**Redesigning a Minibinder Against the Gliding Motility Protein GldC**

The target is GldC, a gliding motility protein from Chitinophagaceae, and the site considered here poses a mixed chemical problem. Its strands present leucine, methionine and tryptophan side chains that favor burial against nonpolar partners, yet acidic residues and lysines lie close by. A binder must cover the greasy surface while giving the charges suitable company. All structures and binding effects described here are computed predictions; none have been measured.

Target sequence: MHKSTISIDVVLDDNKVPDHISWKASDSSADDAQAAKAMMVAFWDSADKSALRMDLWTKDMMVDEMGDFFYQTLSSMSDTLKRATNYGDLAEDLKAFSKTFNEKFRAKQIAENKAD

Starting minibinder sequence: GRRPAEGFGNRLYLTKVREVKGYAKKIKDKLKERYSNIRFFDTYKIDPNYLSVELPIEDYEEIREAVRKLLKELEK

The predicted pose of the binder on its target:
């Protein structure tokens, strides 16, 4: 039996807004910490049948980066769903939505830039 | 025109979605009477079986227990 630890450090400013996020695995050597502009962590609490989430981002996270982050996260969740459940049809539906989401998000960004 | 993503809280928050067997609106209304530190999302409008909230980490266990008690009472 082997314990592996994932550590997440969130540095908050004086208004308790995230200024810096880093993470590392306990099995890594020193200086392996990785910086992140955003994180999404989800836990399944089976006692409450509940998804518990922490979704944080730093002050320098941009809206276009957030769109890319959501797209890539949705796409990856479809692959996980397929692997965990073998319901390929549901996984394909989720993946197709992720592509639609990305196209619509990019269209909104283009429209905002033209309005500027 | 790139712009920063905003919407920060002033402390760490948890977001929780929980099945509450159709009582989401009743539980929301009861919690609003007692607590001012809970943000309620509108998930219950499309699915009354689920309560969706955002709350400070330090208040999580108290509010989790309050929801458990309310759900038990409403099921009687």
């Amino acid at each position: 039996m082997h314990k592996s630890t994932i550590s997440i450090d969130v540095v908050l400013d004086d208004n308790k807004v995230p200024d810096h996020i880093s993470w590392k695995a306990s099995d890594s050597s020193a200086d392996d910490a990785q910086a992140a502009k955003a994180m999404m962590v989800a836990f399944w609490d089976s006692a409450d049948k509940s998804a518990l989430r922490m979704d944080l981002w730093t002050k320098d996270m941009m809206v276009d980066e957030m769109g890319d982050f959501f797209y890539q996260t949705l796409s990856s969740m479809s692959d996980t769903l397929k692997r965990a459940t073998n319901y390929g049809d549901l996984a394909e539906d989720l993946k197709a939505f992720s592509k639609t989401f990305n196209e619509k998000f990019r269209a909104k960004q283009i429209a905002e830039n033209k309005a500027d | 025109g790139r712009r920063p993503a905003e919407g920060f809280g002033n402390r760490l928050y948890l977001t929780k979605v929980r099945e509450v067997k159709g009582y989401a609106k009743k539980i929301k209304d009861k919690l609003k009477e007692r607590y001012s530190n809970i943000r309620f999302f509108d998930t219950y409008k499309i699915d009354p079986n689920y309560l969706s909230v955002e709350l400070p980490i330090e208040d999580y266990e108290e509010i989790r227990e309050a929801v458990r008690k309310l759900l038990k009472e409403l099921e009687k």

In the starting model, the binder's N-terminal loop runs along target residues Trp57 to Glu65, with Arg2 and Arg3 facing acidic side chains. Its first strand pairs with the target's strand at Ala51 and Arg53, and its second helix places Arg64 and Arg68 near the target's Asp45 and Asp48. Each design below is compared with the running best, which at first is this starting minibinder.

1. The first design carries p.Phe8Lys/p.Lys16Val. In the binder's loop, Phe8 packs against the target's Val17, Trp57, Thr58 and Lys59; on the first strand, Lys16 forms a salt bridge with Asp48 and packs on Ser50. The pair is predicted to leave binding about unchanged, so the starting minibinder remains the running best. Lys8 keeps only the Val17 contact, and Val16 lies lightly against Lys49 and Ser50. The binder also shifts, and its Asn10 gains a hydrogen bond to the backbone of the target's Lys16, which may offset some of the lost contacts.

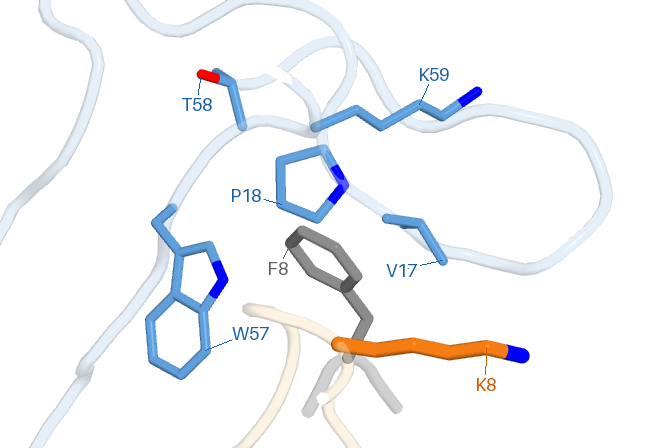
Close-up of p.Phe8Lys, with the old side chain in gray, the new one in orange and target residues Val17, Pro18, Trp57, Thr58 and Lys59 in blue. These views use one predicted model apiece and draw its polar contacts as dashes; the description keeps to bonds found in a majority of the models.

2. On the binder's second helix, p.Glu65Lys reverses a charge at a residue with no steady contact to the target. Binding is predicted to stay about the same, and the edit is not carried forward. Lys65 also finds no steady partner, so the small effect probably reflects the position's distance from the interface. The binder's Leu12 does lose its packing on the target's own Leu12.

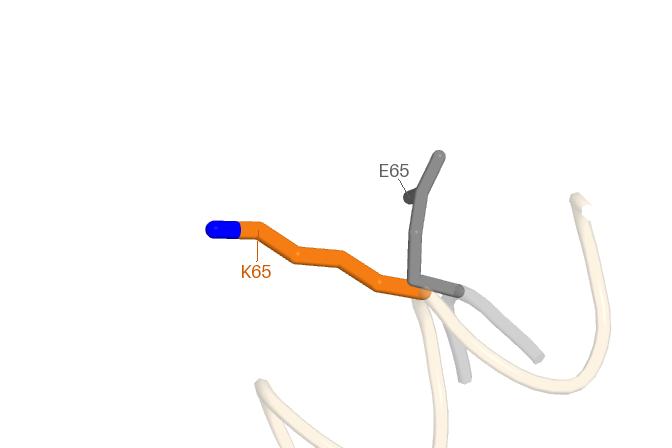
Close-up of p.Glu65Lys, with no target residue close enough to be drawn.

3. Two N-terminal loop residues change in p.Arg2Trp/p.Pro4Asp. Arg2 packs on the target's Met62 and forms salt bridges with Asp64 and Glu65, while Pro4 lies lightly against Lys59, Met61, Met62 and Val63. This design is predicted to weaken binding, and the running best stands. Trp2 packs on Asp64 but cannot replace arginine's positive charge, and Asp4 brings a negative charge near an acidic stretch. Either change could contribute; the design does not separate them.

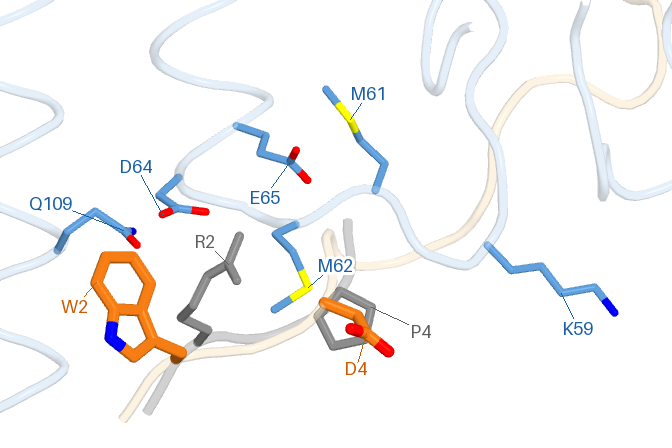
Close-up of p.Arg2Trp/p.Pro4Asp, with target residues Lys59, Met61, Met62, Asp64, Glu65 and Gln109.

4. The edit p.Asn10Gly removes a polar side chain from the binder's loop, where Asn10 has only light contact with the target's Asn15 and Lys16. Predicted binding hardly moves, and asparagine is kept. Gly10 sits close to the target's Lys16, Val17, Pro18, Leu56 and Trp57, again only lightly. With so little contact from the original side chain, there was probably little to lose.

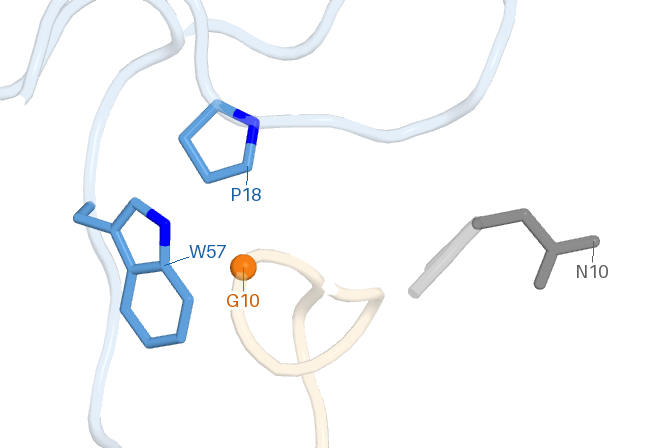
Close-up of p.Asn10Gly, with the old binder laid onto the new pose and target residues Pro18 and Trp57.

5. On the first strand, p.Thr15Ser trims a methyl group from a residue whose backbone pairs with that of the target's Arg53. The edit is predicted to make little difference to binding, so threonine stays. Ser15 keeps the backbone hydrogen bond, a likely reason for the tolerance, although the neighboring Leu14 loses its packing on the target's Met54.

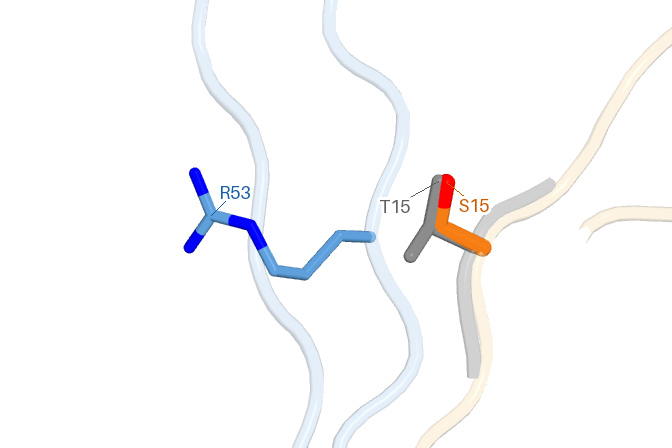
Close-up of p.Thr15Ser, with target residue Arg53.

6. The next design combines p.Glu6Lys/p.Val17Ile. Glu6, in the loop, only grazes the target's Trp57; Val17, on the first strand, makes backbone hydrogen bonds to Ser50 and Ala51. Together the edits are predicted to leave binding nearly level, and neither is carried forward. Lys6 still only grazes Trp57, and Ile17 preserves both backbone bonds, while Phe8 loses its packing on Lys59. Valine and isoleucine are both nonpolar and similar in shape, which may explain why the strand accepts the exchange.

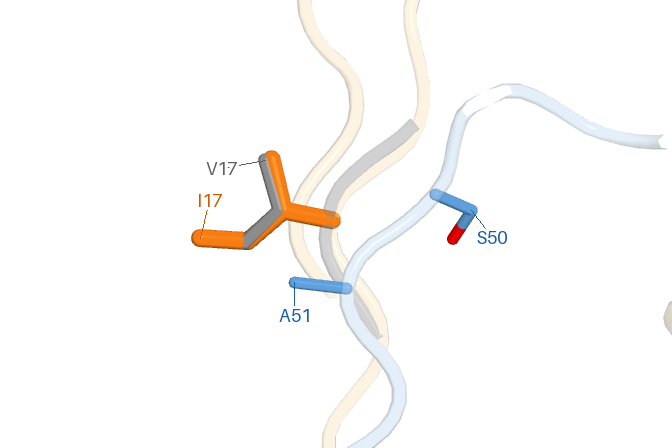
Close-up of p.Val17Ile, with target residues Ser50 and Ala51.

7. The edit p.Leu55Phe lies on the binder's second strand, at a residue with no steady target contact. It is predicted to strengthen binding, and this design becomes the running best. Phe55 does not touch the target either; the one contact gained is a hydrogen bond from binder Lys16 to Ser50. The larger aromatic ring may act through the binder's own packing, but the interface contacts alone do not explain the gain.

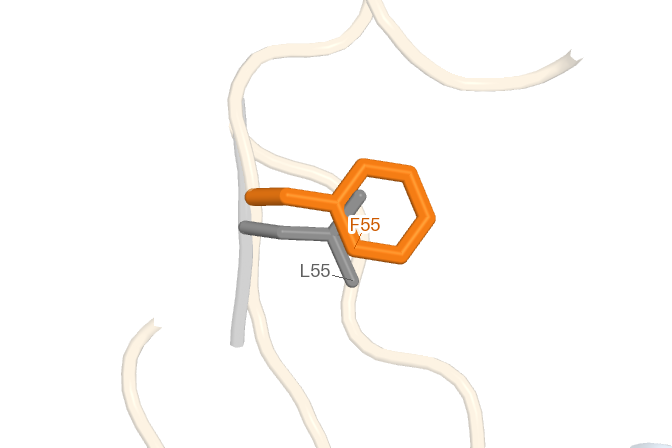
Close-up of p.Leu55Phe, with no target residue close enough to be drawn.

8. In the new running best, the binder's Phe8 packs on the target's Trp57, and p.Phe8Leu replaces its ring with a smaller nonpolar side chain. Binding is predicted to remain about where it was, so phenylalanine is retained. Leu8 makes no steady contact with the target. As with lysine at this position, the lost aromatic contact has no clear cost, and the contacts do not show what compensates.

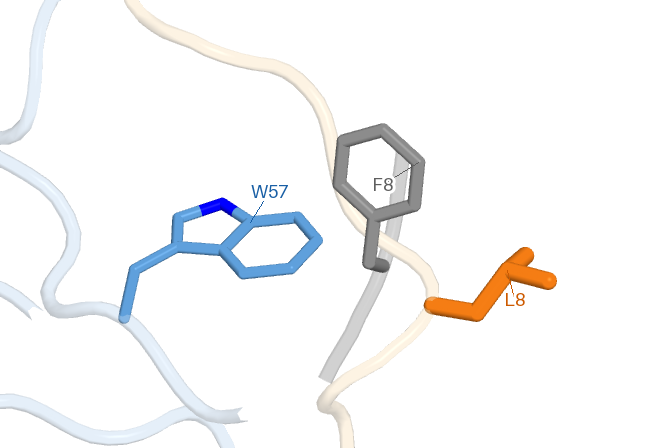
Close-up of p.Phe8Leu, with target residue Trp57.

9. Two neighbors on the first strand change in p.Arg18Val/p.Glu19Tyr. Arg18 packs on Asp48 and Ser50, with a salt bridge to Asp48 and a hydrogen bond to its backbone; Glu19 only brushes Lys49. The pair is predicted to strengthen binding and becomes the running best. Val18 keeps the packing on Ser50 but gives up the charged contacts. Tyr19 packs on Lys49 and pairs with its backbone, so added contact there may outweigh the lost salt bridge. The design does not show how much each edit contributes.

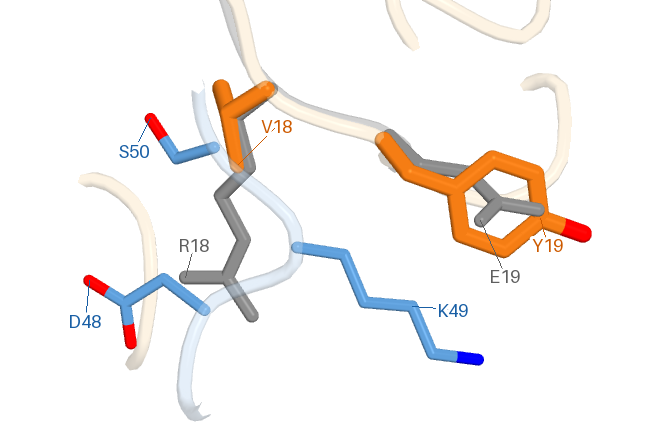
Close-up of p.Arg18Val/p.Glu19Tyr, with target residues Asp48, Lys49 and Ser50.

10. Binder Lys16 now forms a salt bridge with Asp48, hydrogen-bonds to Ser50 and packs on Leu52; p.Lys16Ile removes its charge. The edit is predicted to weaken binding, and lysine remains. Ile16 keeps only the Leu52 packing, and Phe8 loses its contacts with the target's Val17, Trp57 and Lys59. Losing a positive charge beside Asp48 is a plausible cause, but only a partial one, since valine here, paired with an edit at Phe8, had little net effect in the starting minibinder.

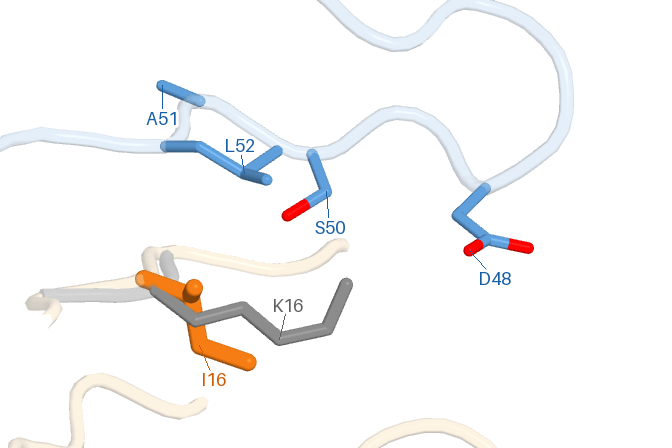
Close-up of p.Lys16Ile, with target residues Asp48, Ser50, Ala51 and Leu52.

11. In the N-terminal loop, p.Ala5Pro alters a residue that packs on Trp57 and Met61 and shares a backbone hydrogen bond with Met61. Predicted binding is about equal to the running best, which keeps alanine. Pro5 only skims Trp57. Arg2 leaves Met62, Asp64 and Glu65 to pair with the backbone of Val63, pack on it and form a salt bridge with Glu112. This exchange of contacts may balance the loss.

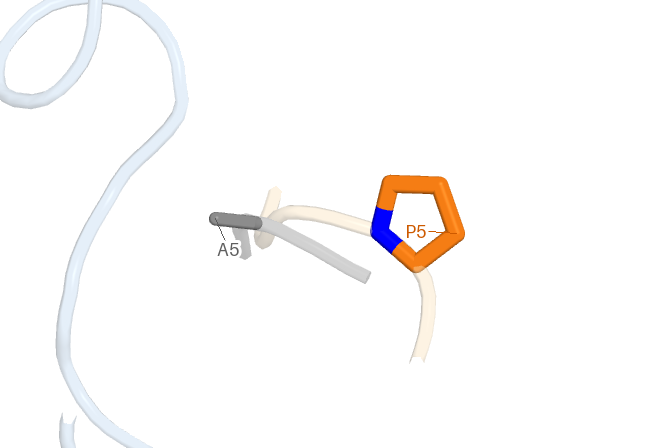
Close-up of p.Ala5Pro, with the old binder laid onto the new pose and no target residue close enough to be drawn.

12. One position earlier, p.Pro4Leu replaces a proline that packs on the target's Met62. The result is predicted to be neither clearly stronger nor clearly weaker, and proline is kept. Leu4 packs on Trp57, Met61, Val63 and Met66 and gains a backbone hydrogen bond with Met61. Meanwhile, Arg2 loses its salt bridges with Asp64 and Glu65, and Arg3 loses its packing on Val63. Greater nonpolar contact may therefore be offset by weaker charge pairing.

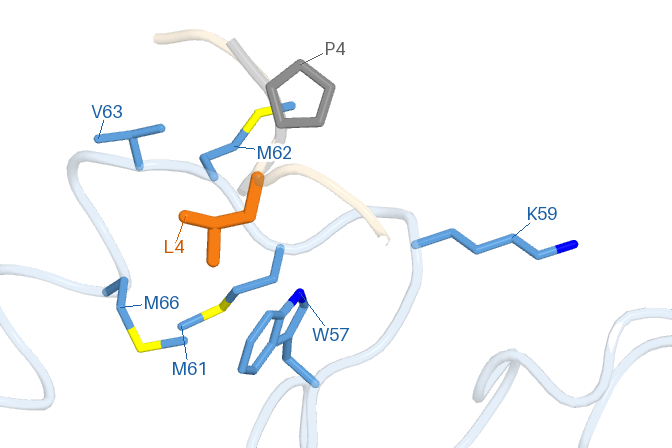
Close-up of p.Pro4Leu, with target residues Trp57, Lys59, Met61, Met62, Val63 and Met66.

13. The edit p.Gly9Leu adds a nonpolar side chain to a loop residue that lightly meets the target's Lys16 and Val17. It is predicted to strengthen binding and is carried forward as the running best. Leu9 has only light contact with the target's Asn15, Lys16 and Val17. Glu6 gains a backbone hydrogen bond to Trp57, while Arg2 loses its salt bridge with Glu65 and Arg11 loses a backbone bond with the target's Lys16. These mixed changes do not clearly account for the improvement.

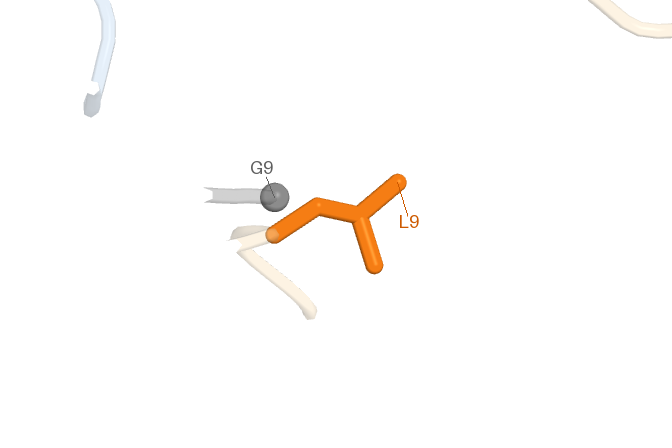
Close-up of p.Gly9Leu, with no target residue close enough to be drawn.

14. Two nonpolar residues are cut back in p.Leu12Ala/p.Ile57Ala. The binder's Leu12 packs on the target's Leu12 and Leu56, and Ile57, on the second helix, packs on Met54. The pair is predicted to weaken binding strongly, and the running best is unchanged. Neither alanine keeps a steady contact. Loss of nonpolar burial is the likely reason, though the separate shares of the two positions remain unknown.

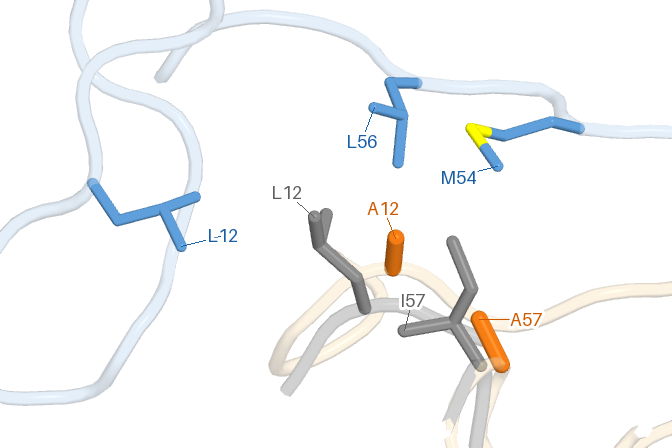
Close-up of p.Leu12Ala/p.Ile57Ala, with target residues Leu12, Met54 and Leu56.

15. The next design carries p.Arg2Phe/p.Val18Arg. Arg2 packs on Met62 and forms a salt bridge with Asp64, while Val18 packs on Ser50. Together the edits are predicted to weaken binding, so both original residues stay. Phe2 still packs on Met62 but has no charge to offer Asp64. Arg18 packs on Asp48 and Ser50 and forms a salt bridge with Asp48. That regained bridge evidently does not rescue the pair, though the cost cannot be assigned to either edit.

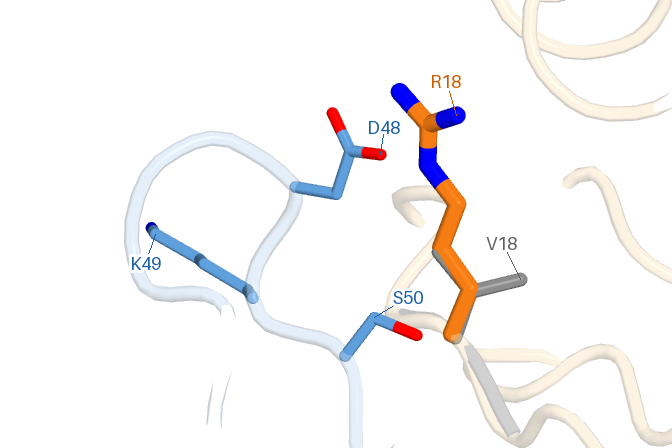
Close-up of p.Val18Arg, with target residues Asp48, Lys49 and Ser50.

16. The edit p.Val18Tyr puts a large aromatic side chain where valine packs on Ser50. It is predicted to weaken binding strongly, and valine is retained. Tyr18 only lightly meets Asp48 and Ser50. Backbone hydrogen bonds from Val17 to Ser50 and between Tyr19 and Lys49 disappear, while Lys16 gains a salt bridge with Asp45 and packing on Asp48 and Ser50. The bulk of tyrosine probably disturbs the strand pairing, at a cost the new lysine contacts do not repay.

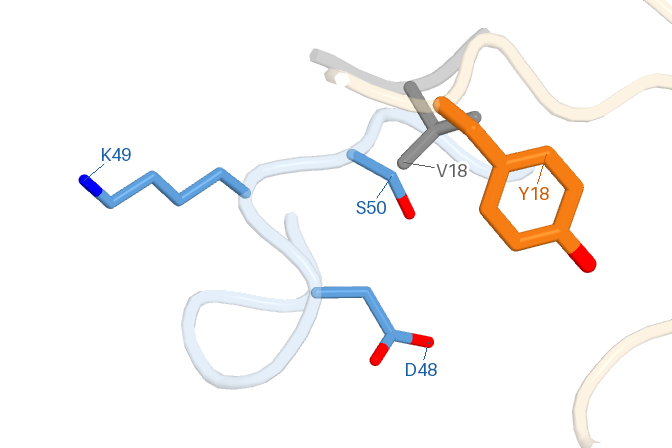
Close-up of p.Val18Tyr, with target residues Asp48, Lys49 and Ser50.

The overall best is the design that adds p.Gly9Leu to p.Leu55Phe and p.Arg18Val/p.Glu19Tyr. Its binding is predicted to be far stronger than that of the starting minibinder.

Final minibinder sequence: GRRPAEGFLNRLYLTKVVYVKGYAKKIKDKLKERYSNIRFFDTYKIDPNYLSVEFPIEDYEEIREAVRKLLKELEK

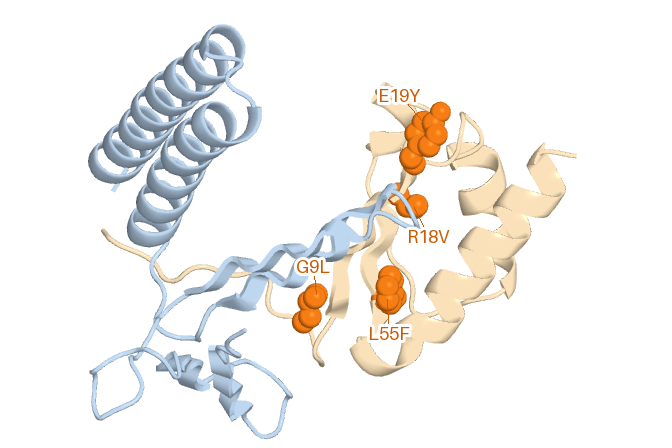
The whole final complex, with the target in pale blue, the binder in pale orange and the side chains that differ from the start shown as orange spheres.

For this target, the predictions favor nonpolar side chains at binder positions 12 and 57, facing the target's Leu12, Met54 and Leu56; shrinking both together is best avoided. At position 18 they favor compact valine over tyrosine, with arginine less certain because its tests included other edits. Tyrosine at 19 suits Lys49, but its benefit is not isolated from that of Val18. Lysine at 16 is favored beside Asp48, with the caveat that valine was tolerated in one combination. Arginine at 2 fits the acidic stretch around Asp64, and both designs that replaced it with an aromatic residue fared worse, each alongside a second edit. An added acidic residue at position 4 is a reasonable thing to avoid, though it too was tested only in combination. Leucine at 9 and phenylalanine at 55 are favored without a clear explanation from contacts. Positions 5, 8, 10 and 15 appear more forgiving of the changes tried. Arg64 and Arg68 face Asp45 and Asp48 with suitable charge, but their importance remains untested.